The target was aminopyrimidine aminohydrolase.

Target sequence: MRTTQRLYEAAHPIWEQCHDHPFVRGIGDGSLDLEKFRWFLLQDYLYLFDYARVFAYGVVKARDPGLMRTFSANVDAILGGEMKVHRAYMARLGITEEQVFSVQPALSNLSYTHYMLSCAAAGGPAEIIAAILSCSWSYAEIGTRLAAIPGAADHPFYGEWIRSYAGEDYQKTNDALVELMDTLAESCTEAEYQRLEEIFVNCSRYELGFWEMAWTLER

Starting nanobody sequence: DVQLVESGGGLVQPGGSLRLSCVASGFSIRFFIMGWVRQAPGKGLEWVSDIKILGGADYADSVKGRFAISRDNAKNTLYLQMNRLKPEDTAVYYCARHSLVLFLPPSERIDIAGQGTQVTVSS

Predicted complex (target, then binder):
């Protein structure tokens, strides 16, 4: 069995809770309170800086120059591209730069990003991809499921968010990350696999907690 | 440092076959989606085929069933077997490495390409 099939089976029950979460359902049916989406955006913006730092650990830890380039390019793409989408949504909501700079990470956000950074510092490329992939793959599934809801992808506010993660570009890149995970883990022992699974499942639990943080306006 | 060097092109009769090779240096192809694109005289770049990290392949409709992409990770080499060649297949063929970057626009997917090898199909 492929490593990523095992990882998927371990995390899938948690991802089903993410799909069923009222925040995620609210994006899909258009009912999500804008105050909750606003809080999500502010927290996710802060999260993305640390997500980029996790990729930067990949530059430090990878031995293959091509992999180093892959990790470096992802740092740049997050800081340039993904932040741009977030800034566009924040502008639509009237969020000022002062408000962004004054926001502190909620405890769930802080715990999640520090866990990922700790895993990256202690491990290598396989552990780093396991942490990153739990997020990217969960979003790829959410995007696909929400896009299947009639009218959801055409919603005048939330449609763009859905299309970003359901889109062919994001889906193909995530599929390639899944295959990279299998390649990085191809010679791992069962003990090494159990460490990868621990990271992947814990990060998936943090994903669910992030939706709950946004839903409850956790500080 | 990073290079892709294509070879195996040449002149061939319609219905003939060629096998293109692309030797990579400076990185391991086993971590990447690799592919072939081509440019016919006076035309833009045309996508030909990609091979995924674990070996699944996709092909342009114009070559499906005639071309076969493969990779040998131990030799760090990508191949394109071209069968039942047609005059329309005449082009410079380029080996390409695809970027594995979240949130990157499609136009930036190919991050390194080789210098190309000429394939000419004529009577």
């Amino acid at each position: 069995m492929r490593t990523t099939q095992r990882l998927y089976e371990a995390a899938h029950p948690i991802w089903e809770q993410c799909h069923d979460h009222p925040f995620v359902r609210g994006i899909g049916d258009g009912s999500l309170d804008l105050e909750k989406f606003r809080w999500f955006l502010l927290q996710d913006y802060l999260y993305l800086f640390d997500y980029a730092r996790v990729f930067a650990y990949g530059v430090v830890k990878a031995r293959d120059p091509g992999l180093m380039r892959t990790f470096s390019a992802n740092v740049d793409a997050i800081l340039g591209g993904e932040m741009k989408v977030h800034r566009a949504y924040m502008a639509r909501l009237g969020i000022t730069e002062e408000q962004v700079f004054s926001v502190q990470p909620a405890l769930s956000n802080l715990s999640y990003t520090h866990y990922m950074l700790s895993c990256a510092a202690a491990g290598g490329p396989a552990e780093i991809i396991a942490a990153i992939l739990s997020c990217s793959w969960s979003y790829a599934e959410i995007g696909t499921r929400l896009a299947a809801i009639p009218g959801a992808a055409d919603h005048p506010f939330y449609g763009e968010w859905i299309r970003s993660y359901a889109g062919e570009d994001y889906q193909k890149t995530n599929d390639a990350l899944v295959e990279l995970m299998d390649t990085l883990a191809e010679s791992c022992t069962e003990a090494e696999y159990q460490r990868l699974e621990e990271i992947f499942v814990n990060c998936s639990r943090y994903e669910l907690g992030f939706w709950e943080m946004a839903w409850t306006l956790e500080r | 440092d990073v290079q892709l060097v294509e070879s195996g092109g040449g002149l061939v009769q319609p219905g003939g076959s060629l096998r293109l090779s692309c030797v990579a240096s400076g990185f391991s192809i086993r971590f990447f989606i690799m592919g072939w694109v081509r440019q016919a005289p006076g035309k833009g770049l045309e996508w030909v085929s990609d091979i995924k990290i674990l070996g699944g392949a996709d092909y342009a409709d114009s070559v499906k069933g005639r071309f076969a992409i493969s990779r040998d990770n131990a030799k760090n080499t990508l191949y394109l077997q071209m069968n039942r060649l047609k005059p329309e297949d005449t082009a410079v063929y380029y080996c390409a490495r695809h970027s594995l970057v979240l949130f990157l626009p499609p136009s930036e997917r190919i991050d390194i390409a080789g210098q190309g090898t000429q394939v000419t199909v004529s009577s």

All structures and binding outcomes described here were predicted computationally rather than measured.

Round 1 changed the binder's K to R at position 52, and predicted affinity was much higher. The lysine had only grazed target E179, whereas the arginine lay against it and formed a salt bridge. The broad guanidinium group probably reached the carboxylate more easily while keeping the same charge. This design became the parent.

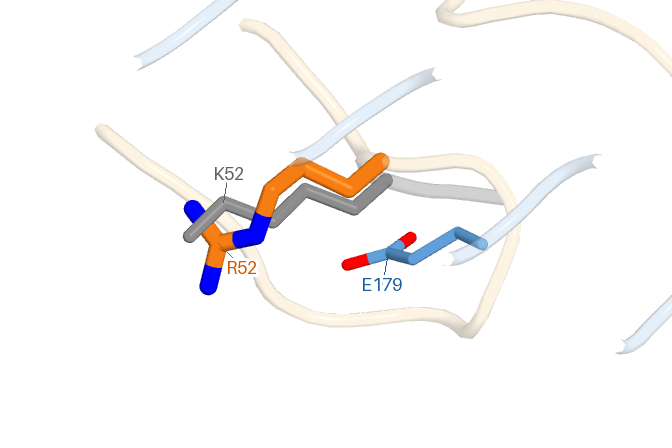
K to R at position 52 beside target E179, with the old side chain gray, the new one orange and target residues blue. The close-ups each come from a single predicted structure, whose polar contacts are dashed; the text follows the consensus of the predictions, so the two can differ.

Round 2 tried F to Y at position 31, which was predicted to weaken binding. The tyrosine kept the ring's contacts with target D64, L180, T183 and L184 and added L67, while binder L102 gained target Y170. However, binder S28 lost its side-chain hydrogen bond to target D64. That loss, or the cost of placing a hydroxyl among leucines, may have outweighed the gains. The parent was kept.

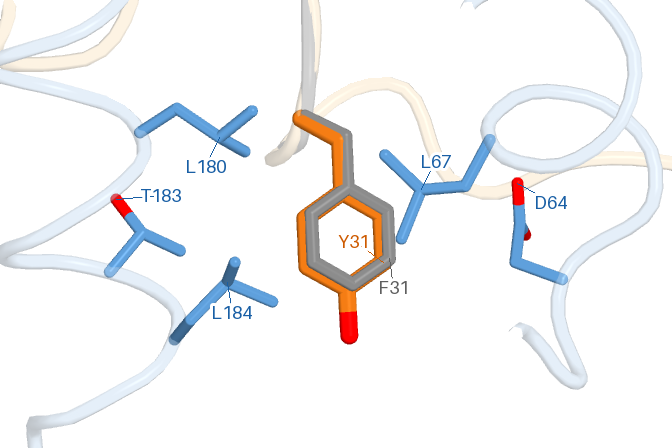
F to Y at position 31, among target D64, L67, L180, T183 and L184.

In round 3, F to V at position 27 underperformed badly in silico and was dropped. Both residues only brushed target D64 and G66. Elsewhere, binder L104 gained contact with target A77, but hydrogen bonds from binder S28 to target D64 and from binder R109 to the target D169 backbone disappeared. The phenylalanine may have supported the binding loops from within.

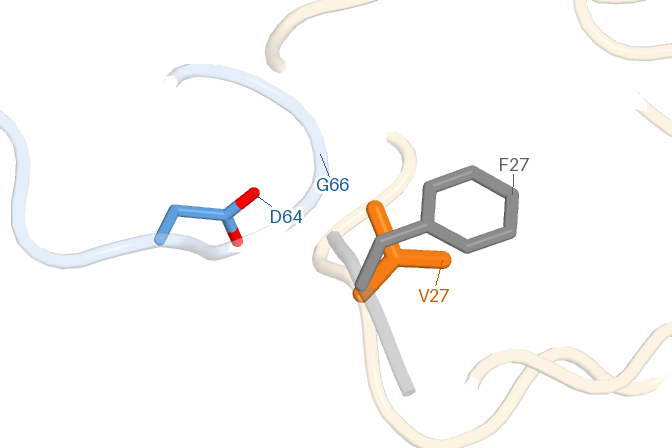
F to V at position 27, near target D64 and G66.

Round 4, D to W at position 111, was expected to reduce affinity and was not kept. The aspartate had made marginal contact with target R69, and the tryptophan found no stable partner, although binder L102 picked up target Y170. Removing a negative charge near an arginine was a plausible cost.

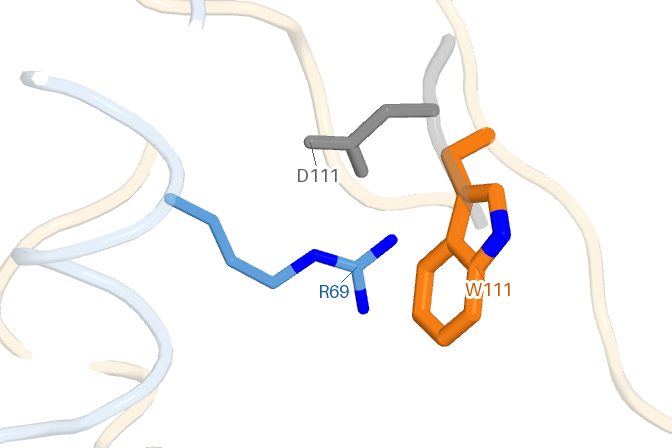
D to W at position 111, near target R69.

Round 5 exchanged I for L at position 53, and predicted affinity was lower. Both isomers made a backbone hydrogen bond to target E179 and rested against E179 and L180, so the local contacts did not explain the difference. The only loss was the more distant bond from the binder's S28 side chain to target D64. Isoleucine stayed.

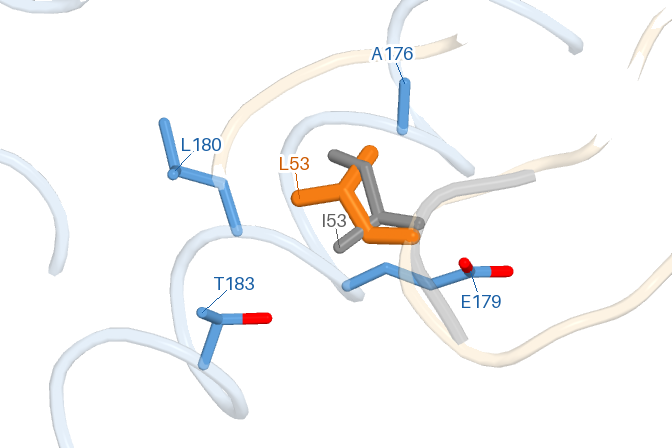
I to L at position 53, with target A176, E179, L180 and T183.

Round 6 combined G to E at position 26, S to K at position 28 and R to N at position 30, a set predicted to weaken binding greatly. Binder E26 only skimmed target P65 and G66. Binder K28 kept the backbone hydrogen bond to target D64 but not the side-chain one, and N30 gave up the salt bridge to target E186 and most contact with T183.

Binder L100 also came away from target L177 and L180. New packing elsewhere, and relief of a like-charge approach between binder R97 and target R69, evidently did not compensate. No single edit could be blamed, and all were discarded.

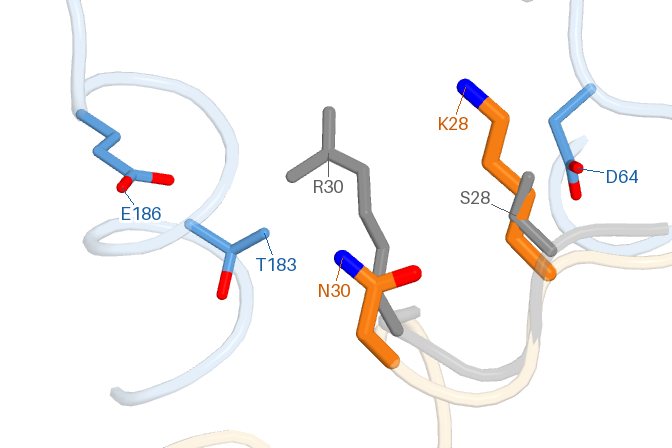
S to K at position 28 and R to N at position 30, with target D64, T183 and E186.

Round 7 brought together L to H at position 54, L to Q at position 100 and P to H at position 106, and predicted affinity was far lower. In the parent, L54 had touched target E179, P106 had touched target D169, and L100 had nestled against target T173, A176, L177 and L180. The variant could not be placed reliably and was set aside. A polar glutamine on that largely hydrophobic patch was one possible cause, but it was not tested alone.

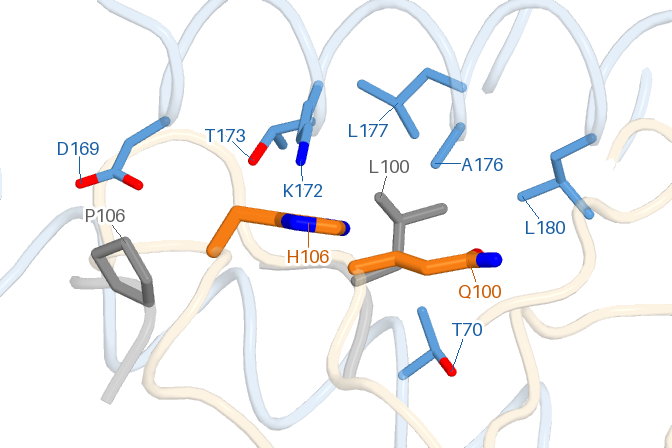
L to Q at position 100 and P to H at position 106, with target D169, T173, A176, L177 and L180.

Round 8 combined F to Y at position 31, L to K at position 54 and S to A at position 107, and outperformed the parent in silico. Binder K54 kept the backbone hydrogen bond to target E179, added contacts with R2 and D182, and formed a salt bridge with E186. Binder Y31 again added target L67, the binder's S28 side chain again lost target D64, and binder A107, like the serine, had no lasting contact.

Since the tyrosine alone had underperformed, the lysine on this acidic helix seemed the likeliest contributor, though this round did not isolate it. All three edits passed into the new parent.

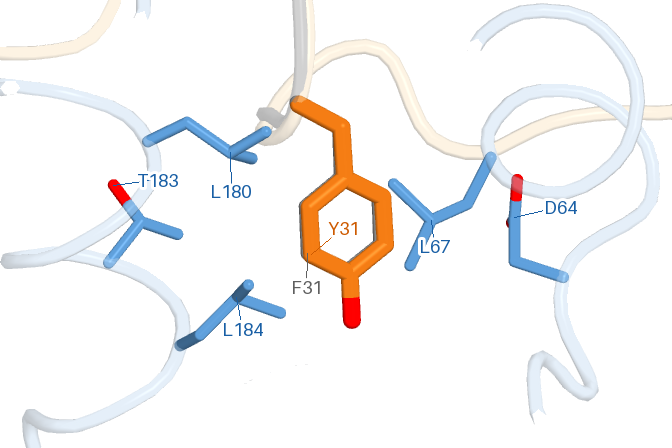
F to Y at position 31, surrounded by target D64, L67, L180, T183 and L184.

In round 9, V to Y at position 101 was predicted to be very harmful. The valine had sat against target A73 and N74, whereas the tyrosine variant had no dependable binding geometry. A large ring probably could not fit so close to the helix. Valine was retained.

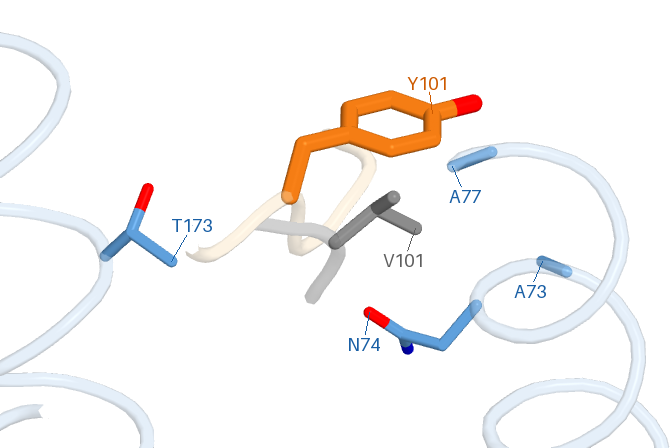
V to Y at position 101, with target A73, N74, A77 and T173.

Round 10 changed L to Q at position 102, which was expected to reduce affinity sharply. The leucine had contacted target F55, T173 and L177. The glutamine kept L177 and the backbone hydrogen bond to target N74, and added hydrogen bonds to target Y51 and S136, but lost F55 and T173. The new bonds apparently did not repay the lost packing and the cost of burying an amide, and the parent stood.

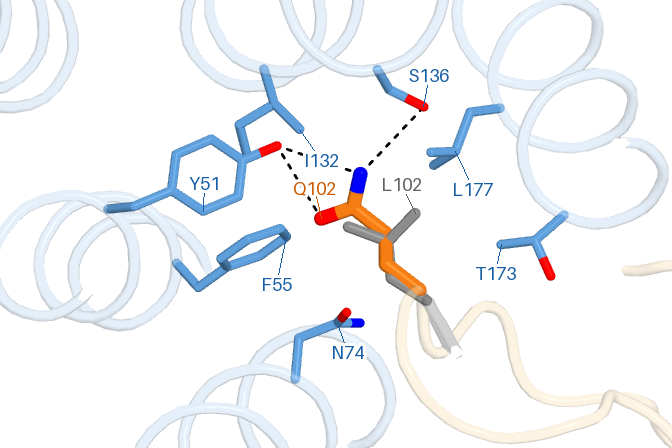
L to Q at position 102, among target Y51, F55, N74, S136, T173 and L177.

Round 11 made the reverse edit of K to L at position 54, and predicted affinity was much lower. The leucine held on to target E179 and D182 but lost R2 and the E186 salt bridge, and binder R52 no longer packed against target E179. With binder Y31 and A107 unchanged, this isolated the value of the lysine, which probably lay in its charge and reach. It remained in the parent.

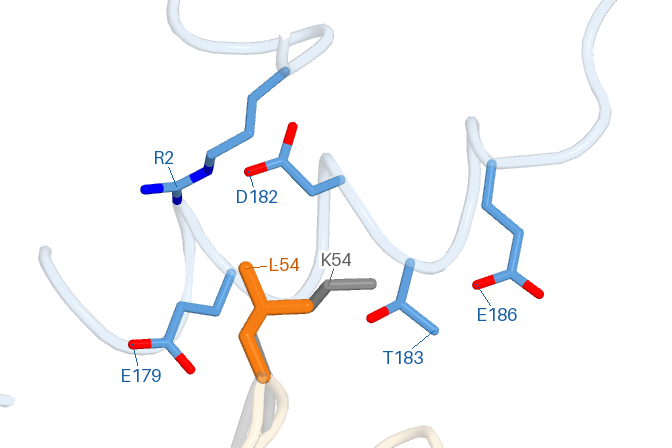
K to L at position 54, with target R2, E179, D182, T183 and E186.

Round 12, P to S at position 106, was predicted to strengthen binding. The proline had simply leaned on target D169, while the serine hydrogen-bonded to it through both backbone and side chain. Proline has neither a backbone NH nor a hydroxyl, so serine likely suited the aspartate by supplying donors. The edit was carried forward.

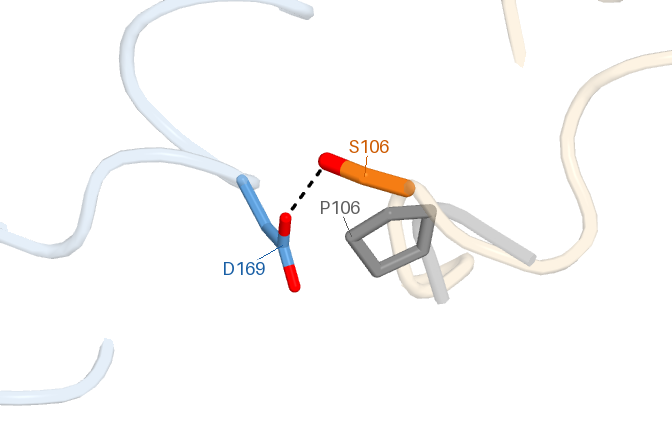
P to S at position 106, beside target D169.

With D to Q at position 111, round 13 underperformed the parent by a wide margin in silico. The faint contact with target R69 vanished, as it had with tryptophan. Both replacements removed a negative charge, suggesting that the aspartate offset the nearby positive charges of target R69 and binder R97, or helped shape its own loop. The contacts alone did not account for so large an effect. Aspartate stayed.

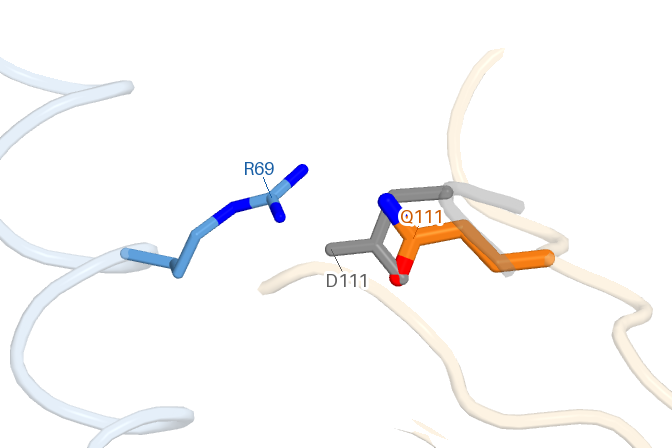
D to Q at position 111, near target R69.

Round 14 tested L to T at position 102, which was predicted to weaken binding severely and was rejected. The parent's leucine had reached target F55, S136 and T173, but the variant gave no trustworthy arrangement to compare. Taken with the glutamine result, this pointed to a site that preferred a sizeable nonpolar side chain.

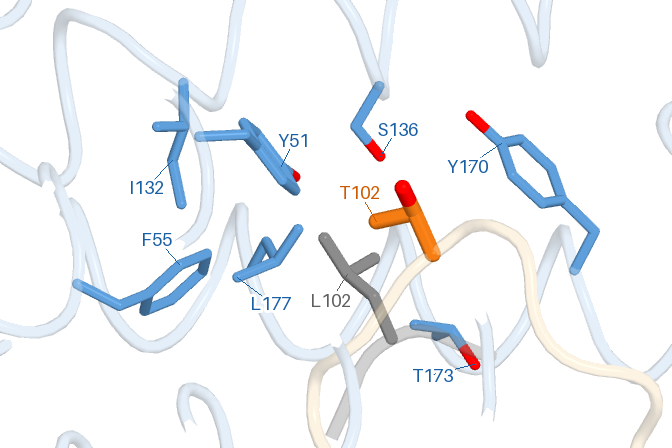
L to T at position 102, among target Y51, F55, I132, S136, Y170, T173 and L177.

In round 15, F to D at position 103 left predicted affinity far lower. The ring had covered target I78, E82 and M83, and without it the binder's placement was uncertain. Aspartate presumably gave up that packing while bringing a negative charge toward target E82. The parent was unchanged.

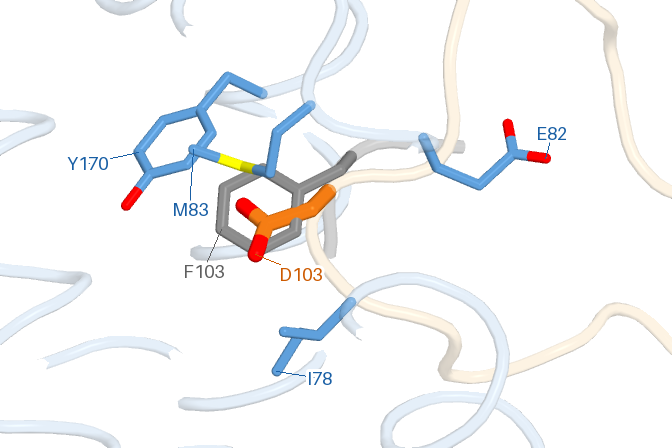
F to D at position 103, overlaid on the parent's pose, with target I78, E82, M83 and Y170.

Round 16 joined G to Y at position 26, L to Y at position 100 and F to L at position 103, together expected to reduce affinity greatly. Binder Y26 hardly reached target P65. Binder Y100 kept target A176 and the backbone bond to N74 but traded L177 and L180 for T70, while binder L103 kept target E82 and lost I78 and M83.

The binder's S28 side chain regained target D64, but binder V101 lost target N74, and binder S106 lost its side-chain bond to target D169. Thinner hydrophobic packing was a likely cause, although the edits could not be separated. None was kept.

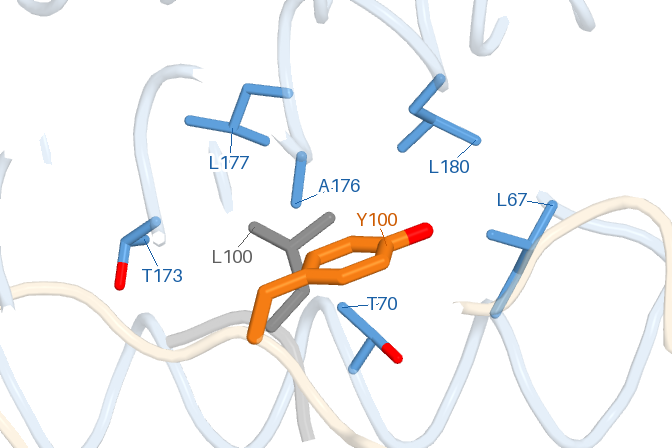
L to Y at position 100, with target L67, T70, T173, A176, L177 and L180.

The best design was the parent from round 12, which far outperformed the start in silico and had a confidently predicted interface. It carried F to Y at position 31, K to R at position 52, L to K at position 54, P to S at position 106 and S to A at position 107.

Final sequence: DVQLVESGGGLVQPGGSLRLSCVASGFSIRYFIMGWVRQAPGKGLEWVSDIRIKGGADYADSVKGRFAISRDNAKNTLYLQMNRLKPEDTAVYYCARHSLVLFLPSAERIDIAGQGTQVTVSS

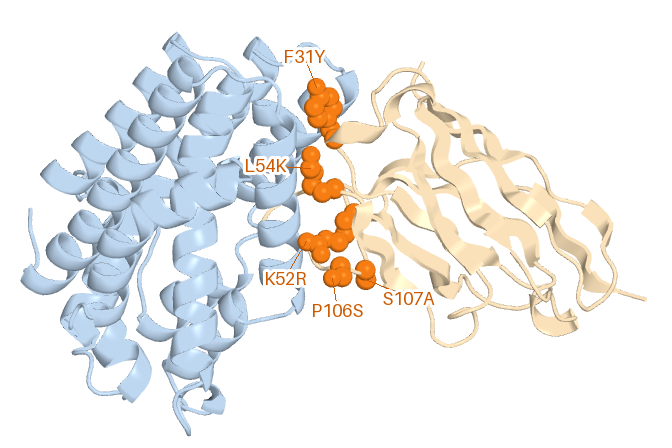
The final complex, with the target pale blue, the binder pale orange and side chains that differ from the start as orange spheres.

Overall, the predictions favored a hydrophobic stretch at binder positions 100 to 103. It consisted of leucine at 100 against target A176, L177 and L180, a compact valine at 101 against target A73 and N74, leucine at 102 reaching target F55, and phenylalanine at 103 over target I78 and M83. Backbone hydrogen bonds tied it to target N74. The evidence for position 100 came only from combined edits.

Around that stretch, they favored partners for the target's acidic residues: binder R52 for E179, K54 for E186, and a small hydrogen-bond donor at 106 for D169. Binder R30 also paired with target E186, but was never varied alone. The binder's F27, I53 and D111 were best left in place. An aromatic ring at 31 covered the target's leucines, although neither Y31 nor A107 was shown to help by itself.

The predictions disfavored polar residues at binder positions 102 and 103, a bulky ring at 101, and removal of the charge at 54 or 111. They also argued against treating lightly contacting positions such as 27 and 111 as free to change.